Swaps in a nanobody against ApaG

The target was protein ApaG from Alteromonadaceae, possibly a single domain of it: MDNVDVEVKIDIQVETGYLEQHSVEEEQQYAFYYSIRIENLSDMPLQILRRYWLITDGDGDTKEVEGEGVIGKQPRLGPNQHFEYTSSAVIPTEVGVMQGSYTLSDDQGQLYQAEIPAFRLAKPSALH

The starting nanobody, numbered sequentially rather than by an antibody scheme: EVQLVESGGGLVQAGGSLRLSCVASGIRLRLYELAWYRQPPGNERDWVATIHFDETFYADSVKGRFTVSRDNAKNTLYLQMNSLEPEDTATYYCWDENNSIWGQGTLVTVSS

Backbone model:
């Protein structure tokens, strides 16, 4: 008997930027925004339940963040629907990397993971 | 280390007002997505209000009665609660979405 593979397709696009006026550089608090667009390319509705972030700073130290929802919400995305949000991160170095995943559920309660590809956080002057 | 400490809870008559405070250390509140949750006796935590930058959001049950705000100079998040009802009785928690950190909670009791 052949297994039927269920394919979950989620498109994730990320934009970032440095928040100079919100940073406290003399206290090593470098603030960045990240804006995420999540699109459900699957043939079934999926609900975003949880998020996970691994944040690595310029010294190689890591911080993990995990919680329910995104920005206080658990959006349910039908096929070809998207959700956009902006949030922020503070790291102790002028550069860093974020990566992670979302946990999604279908209407039957089956769980799936959507990986968020690594993206860089960088103060513009630190790119020189 | 990030810490959030709530205060301002207490006993109040129905129709009264209270202002809750959440003092933060280890972070600058202005940068973070912050929320108030409440846990009524014997029930699960319910979302109450959220603030991120200058944008605010409220649960339907508290719209028009509660106001979330922050004072960046004091690194303090506030919840102004007006027209309190017995159903507002709960332990109120401050929540930092970005670091996944809860405060210890402050109890609000609204008597009829």
């Amino acid at each position: 008997m052949d297994n039927v593979d269920v394919e979950v397709k989620i498109d994730i696009q990320v934009e970032t930027g440095y928040l100079e006026q919100h940073s406290v550089e003399e206290e090593q608090q470098y603030a960045f925004y990240y804006s995420i667009r999540i699109e459900n390319l699957s043939d079934m509705p999926l609900q975003i339940l949880r998020r996970y972030w691994l944040i690595t700073d310029g010294d190689g130290d890591t911080k993990e963040v995990e919680g329910e929802g995104v920005i206080g919400k658990q959006p349910r995305l039908g096929p070809n629907q998207h959700f956009e949000y902006t949030s922020s991160a503070v790291i102790p170095t002028e550069v860093g990397v974020m990566q992670g995943s979302y946990t999604l559920s279908d209407d039957q309660g089956q769980l799936y993971q959507a990986e968020i590809p690594a993206f860089r956080l960088a103060k513009p002057s630190a790119l020189h | 280390e990030v810490q959030l400490v709530e205060s301002g809870g207490g006993l109040v008559q129905a129709g009264g007002s209270l202002r809750l405070s959440c003092v933060a250390s280890g972070i600058r509140l202005r940068l973070y997505e912050l929320a108030w949750y409440r846990q009524p006796p014997g029930n699960e935590r319910d979302w109450v209000a959220t603030i991120h930058f200058d944008e605010t959001f409220y649960a339907d049950s508290v719209k028009g009665r509660f106001t979330v705000s922050r004072d960046n100079a004091k690194n303090t998040l506030y919840l102004q609660m007006n027209s309190l009802e017995p159903e507002d009785t709960a332990t109120y928690y401050c929540w930092d979405e970005n670091n996944s950190i809860w405060g210890q909670g402050t109890l609000v009791t609204v008597s009829s």

All structures and binding effects here are model predictions, and experiments might show something different.

The first candidate was N98->R in the binder's CDR3, where the asparagine hydrogen-bonded to the backbone of target S88. The swap was predicted to hurt binding. The model could not place this variant reliably, so no contacts could explain the result. The starting sequence remained the working design.

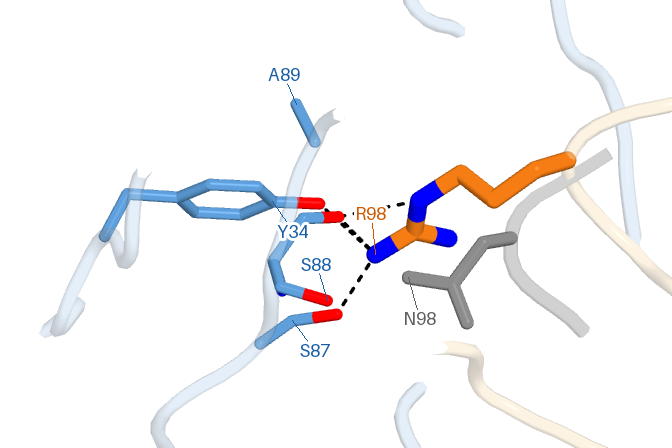
Binder N98->R near target S87, S88 and A89, with the old side chain gray, the new one orange and target residues blue. These views use one predicted model apiece and draw its polar contacts as dashes; the text follows the consensus of the predictions, so the two can differ.

Next came F57->Y + E97->Y. F57 in CDR2 had no stable contact, while E97 in CDR3 formed a salt bridge with target R51. Here the pair raised predicted binding greatly and became the working design. Y57 lay against target I71 and K73. Y97 hydrogen-bonded to target R51 and W53 and packed against both, along with V65 and G67, while binder E33 took up the salt bridge to R51. The rings probably added buried surface without leaving that charge unpaired, though neither swap was tested alone.

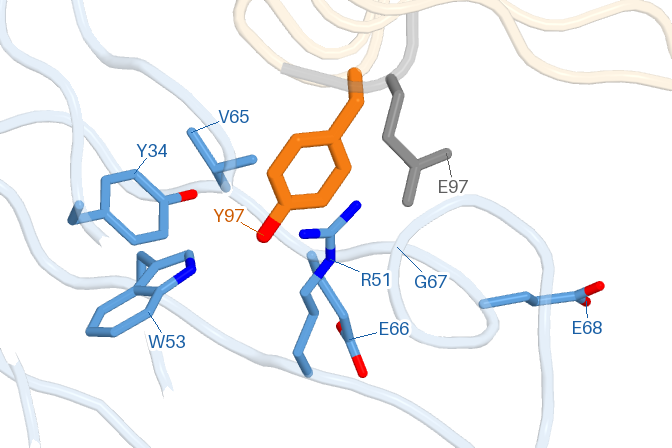
E97->Y among target R51, W53, V65 and G67.

In L31->I + Y97->D, the CDR1 leucine had touched target H22 and V90 and made a backbone hydrogen bond to S88, and the tyrosine had covered the patch around target R51 and W53. For this variant, computed binding weakened. I31 kept the leucine's contacts, but D97 offered only a salt bridge to target R51, and binder E33 lost its own. This suggested that the patch favored a broad ring over another acid.

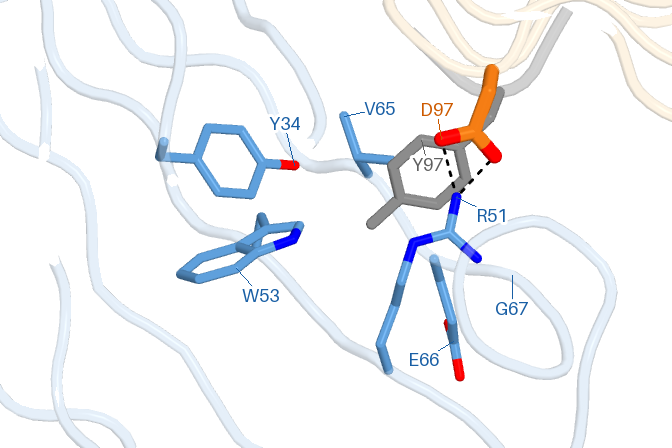
Y97->D beside target R51, W53 and V65.

Y57->L replaced the ring resting on target I71 and K73. It hurt predicted binding. Leucine reached the same residues, so the contact partners did not explain the loss, although a flat ring may have covered them better.

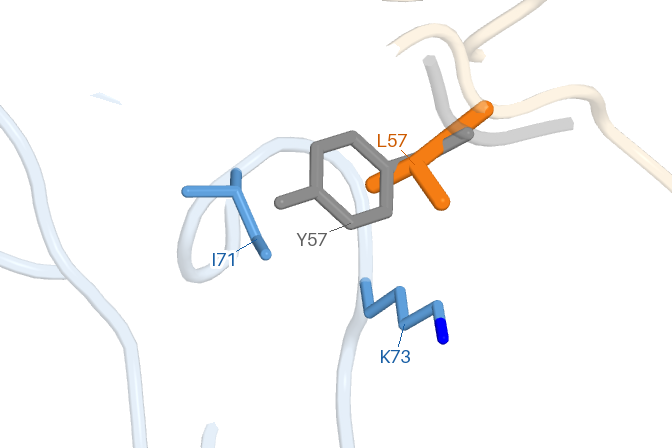
Y57->L beside target I71 and K73.

E33->W removed the CDR1 glutamate that paired with target R51 and hydrogen-bonded to S87 and the I71 backbone. Here the swap lowered modelled binding. Tryptophan packed against target I71 and S87 and bonded to the T86 backbone, but the pose shifted, and binder L31 and Y32 both left target V90. Added bulk and the missing charge were plausible causes.

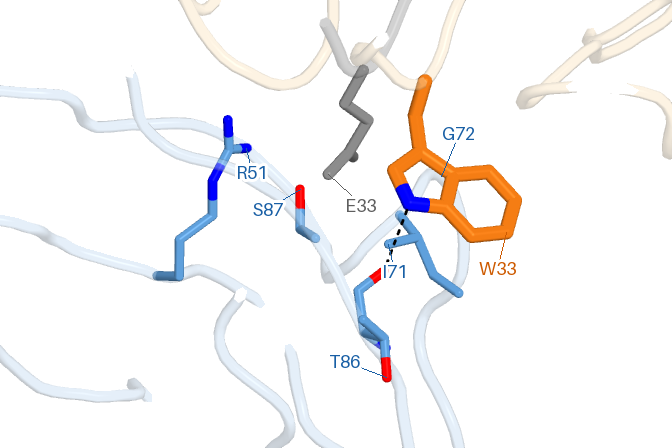
E33->W near target R51, I71, T86 and S87.

F53->L + Y57->N changed two CDR2 rings, the first lying on target L19 and H22, the second on I71 and K73. For this variant, predicted binding fell. L53 only grazed target H22, while N57 touched K73 and hydrogen-bonded to the I71 backbone. The new bond apparently did not repay the lost packing.

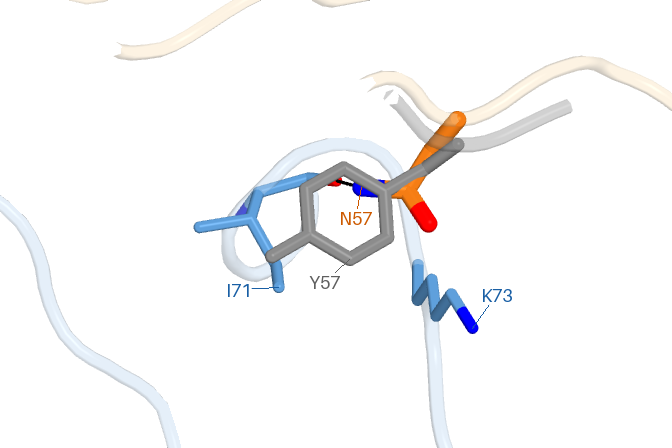
Y57->N beside target I71 and K73.

F53->L + Y57->L put leucine in place of both rings, again at target L19 and H22 and at I71 and K73. The pair was predicted to hurt binding. L53 retained only target H22, and L57 only I71. Since Y57->L had already done worse alone, the loss could not be pinned on position 53.

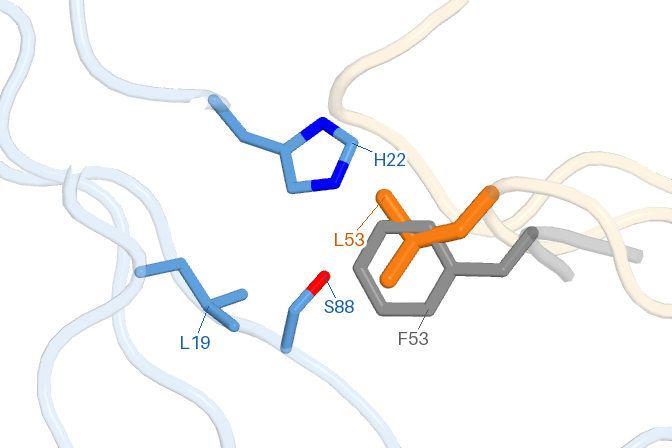
F53->L near target L19, H22 and S88.

The next candidate was L31->A + N98->Q. L31 leaned on target H22 and V90, and N98 hydrogen-bonded to target K63 and the S88 backbone. Here computed binding rose, and both swaps entered the working design. Binder A31 gave up the packing but kept the backbone bond to target S88. Q98 reached target I55 and A89 and bonded to the V90 backbone. A smaller residue at 31 may have suited the longer amide at 98, but their effects were not separated.

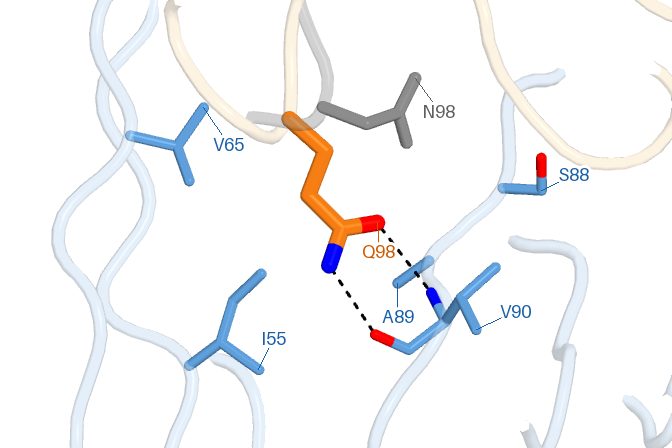
N98->Q near target I55, S88, A89 and V90.

Y32->N took away the CDR1 ring that sat on target V90. For this variant, predicted binding declined. Asparagine found no lasting partner, and binder R30 and H52 lost contacts too, although Q98 gained hydrogen bonds. A short polar side chain was probably a poor cover for valine.

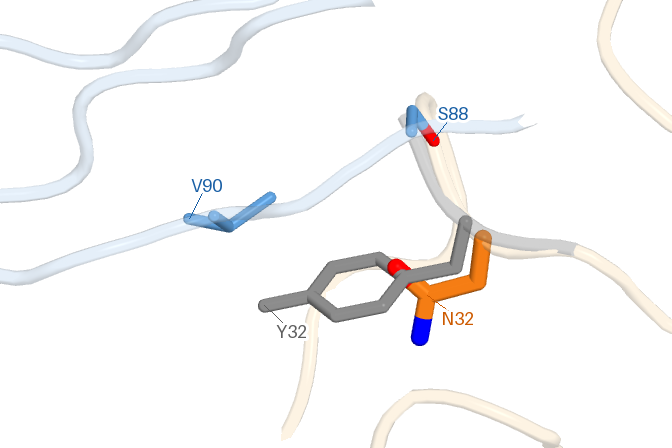
Y32->N near target S88 and V90.

F53->Q + Y57->V again replaced the rings on target L19 and H22 and on I71 and K73. The pair hurt predicted binding severely. No dependable pose emerged, so weakened packing at both CDR2 sites was only a guess at the cause.

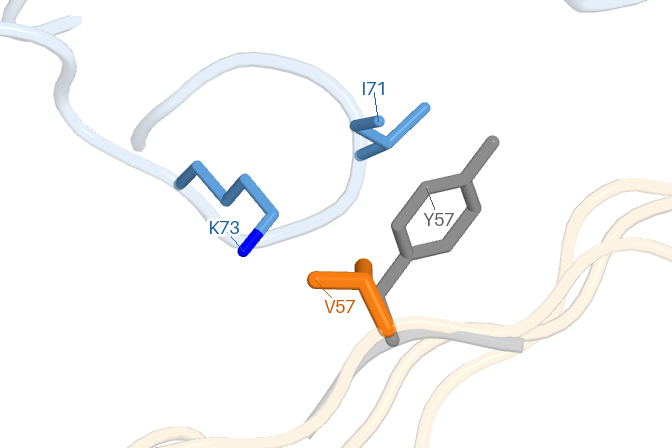
Y57->V laid onto the earlier design's pose, beside target I71 and K73.

F53->L was then tried alone, at the phenylalanine touching target L19 and H22. Here it raised predicted binding and joined the working design. Leucine kept both contacts, and binder R28 gained contacts with target E27 and Q29. The site evidently did not need a ring. The earlier losses with this swap may have come from changing Y57, though those candidates also differed at positions 31 and 98.

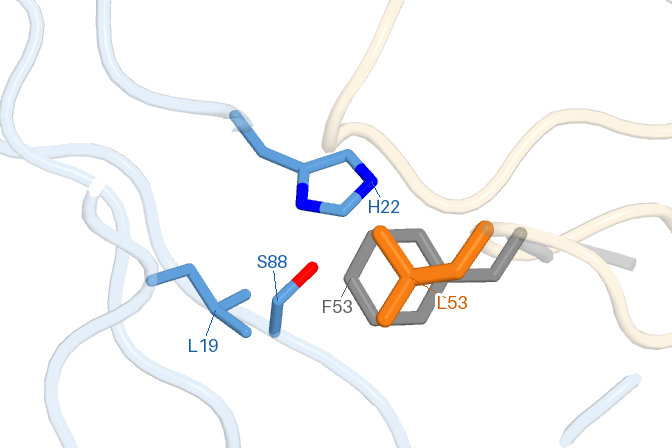
F53->L beside target L19, H22 and S88.

Y32->S + S100->I changed the tyrosine on target V90 and a CDR3 serine that only brushed target E66. For this variant, modelled binding dropped. I100 picked up target V65, but S32 made no persistent contact. As with asparagine at 32, uncovering target V90 was the likely cost.

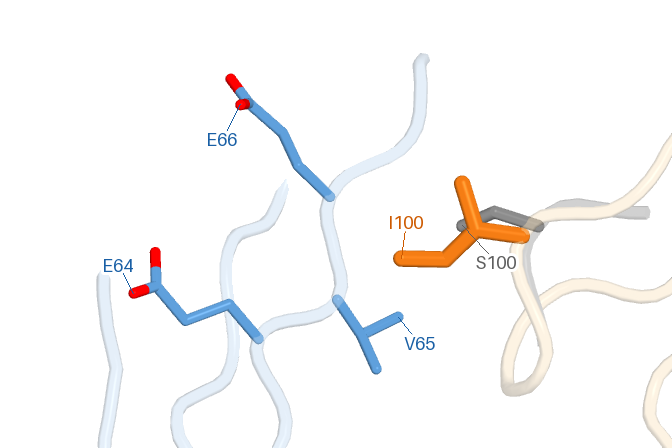
S100->I near target E64, V65 and E66.

H52->V + E55->N both lay in CDR2. The histidine packed along target T86 to S88 and hydrogen-bonded to T86 and S88, while the glutamate had no regular partner. The pair helped predicted binding and was carried forward. V52 touched only target S87 and N55 skimmed T86, but binder A31 now reached target H22 and L53 reached S88. The loops may have settled closer, or shedding a charge may have helped against this acidic target; neither swap could be credited alone.

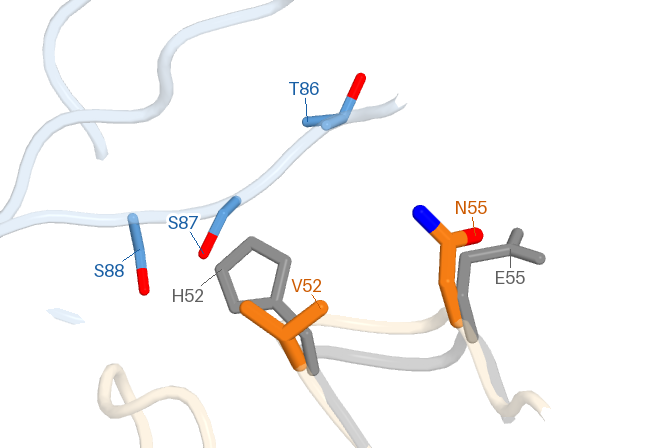
H52->V + E55->N along target T86, S87 and S88.

In E33->Y + V52->D, the glutamate had engaged target R51, I71 and S87, and the valine had rested on S87. Here computed binding fell sharply. Y33 kept only target I71, while D52 hydrogen-bonded to S87 and S88. Binder A31 lost its hold on target H22 and S88, and R28 its salt bridge to E27. Losing the partner of target R51 while pressing an acid against an uncharged strand may both have been costly.

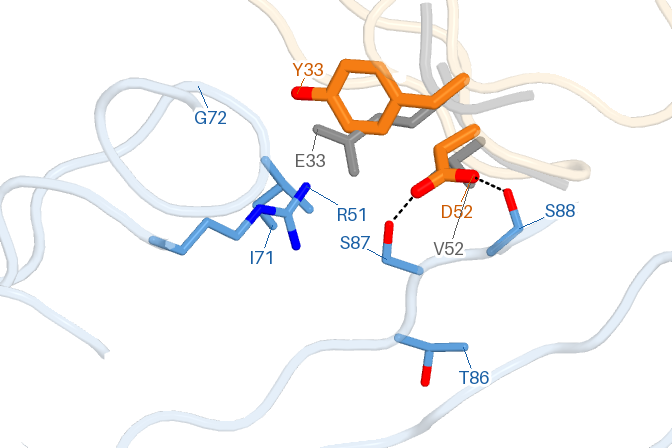
E33->Y + V52->D near target R51, I71, S87 and S88.

A31->V + V52->S changed the alanine that met target H22 and S88, and the valine on target S87. For this variant, predicted binding weakened. V31 added a contact with the target's own A31, and S52 hydrogen-bonded to target T86 and S87, but binder L53 left target H22. Extra bulk at 31 may have displaced it, and hydrogen bonds at 52 again brought no evident gain.

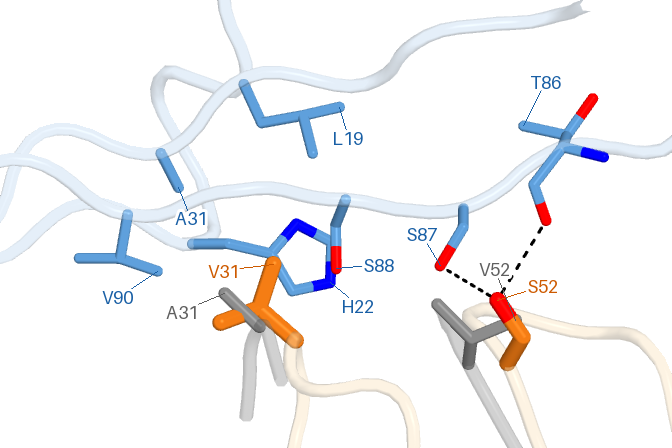
Binder A31->V + V52->S near target H22, A31, T86 and S87.

L53->V shortened the side chain touching target L19, H22 and S88. It left predicted binding about the same, and the working design kept leucine. Valine held only target L19, but binder V52 gained target S88 and Y57 bonded to the T86 backbone, which perhaps made up the difference.

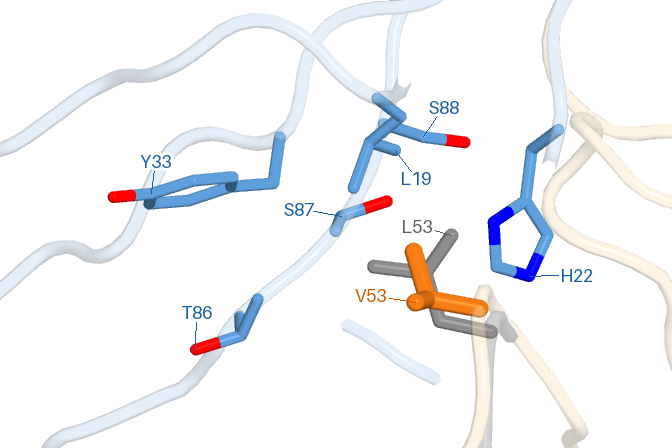
L53->V near target L19, H22 and S88.

The best design, predicted to bind far better than the start and with a confidently modelled interface, carried L31->A + H52->V + F53->L + E55->N + F57->Y + E97->Y + N98->Q: EVQLVESGGGLVQAGGSLRLSCVASGIRLRAYELAWYRQPPGNERDWVATIVLDNTYYADSVKGRFTVSRDNAKNTLYLQMNSLEPEDTATYYCWDYQNSIWGQGTLVTVSS

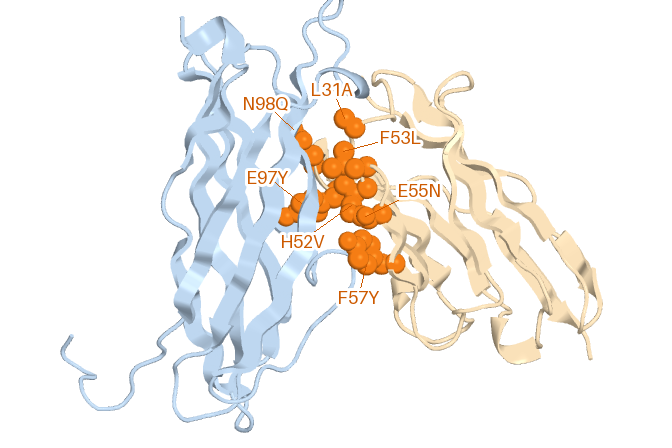
The final complex, with the target pale blue, the binder pale orange and the changed side chains as orange spheres.

The predictions favored binder tyrosines at three sites: 97 over target R51, W53 and V65, 57 against I71 and K73, and 32 on V90. They favored glutamate at 33 to pair with target R51, and a medium aliphatic residue at 53 against target L19. Alanine at 31, glutamine at 98, valine at 52 and asparagine at 55 suited the region around target T86 to V90, though each arrived in a pair. Binder R28, R30, W47, T50 and N99 also made contacts but were never varied.

The predictions argued against replacing those tyrosines with smaller side chains, or putting an aromatic at 33 or arginine at 98. On evidence from paired swaps only, they also disfavored serine or aspartate at 52 and glutamine at 53. Extra hydrogen bonds generally did not make up for lost packing.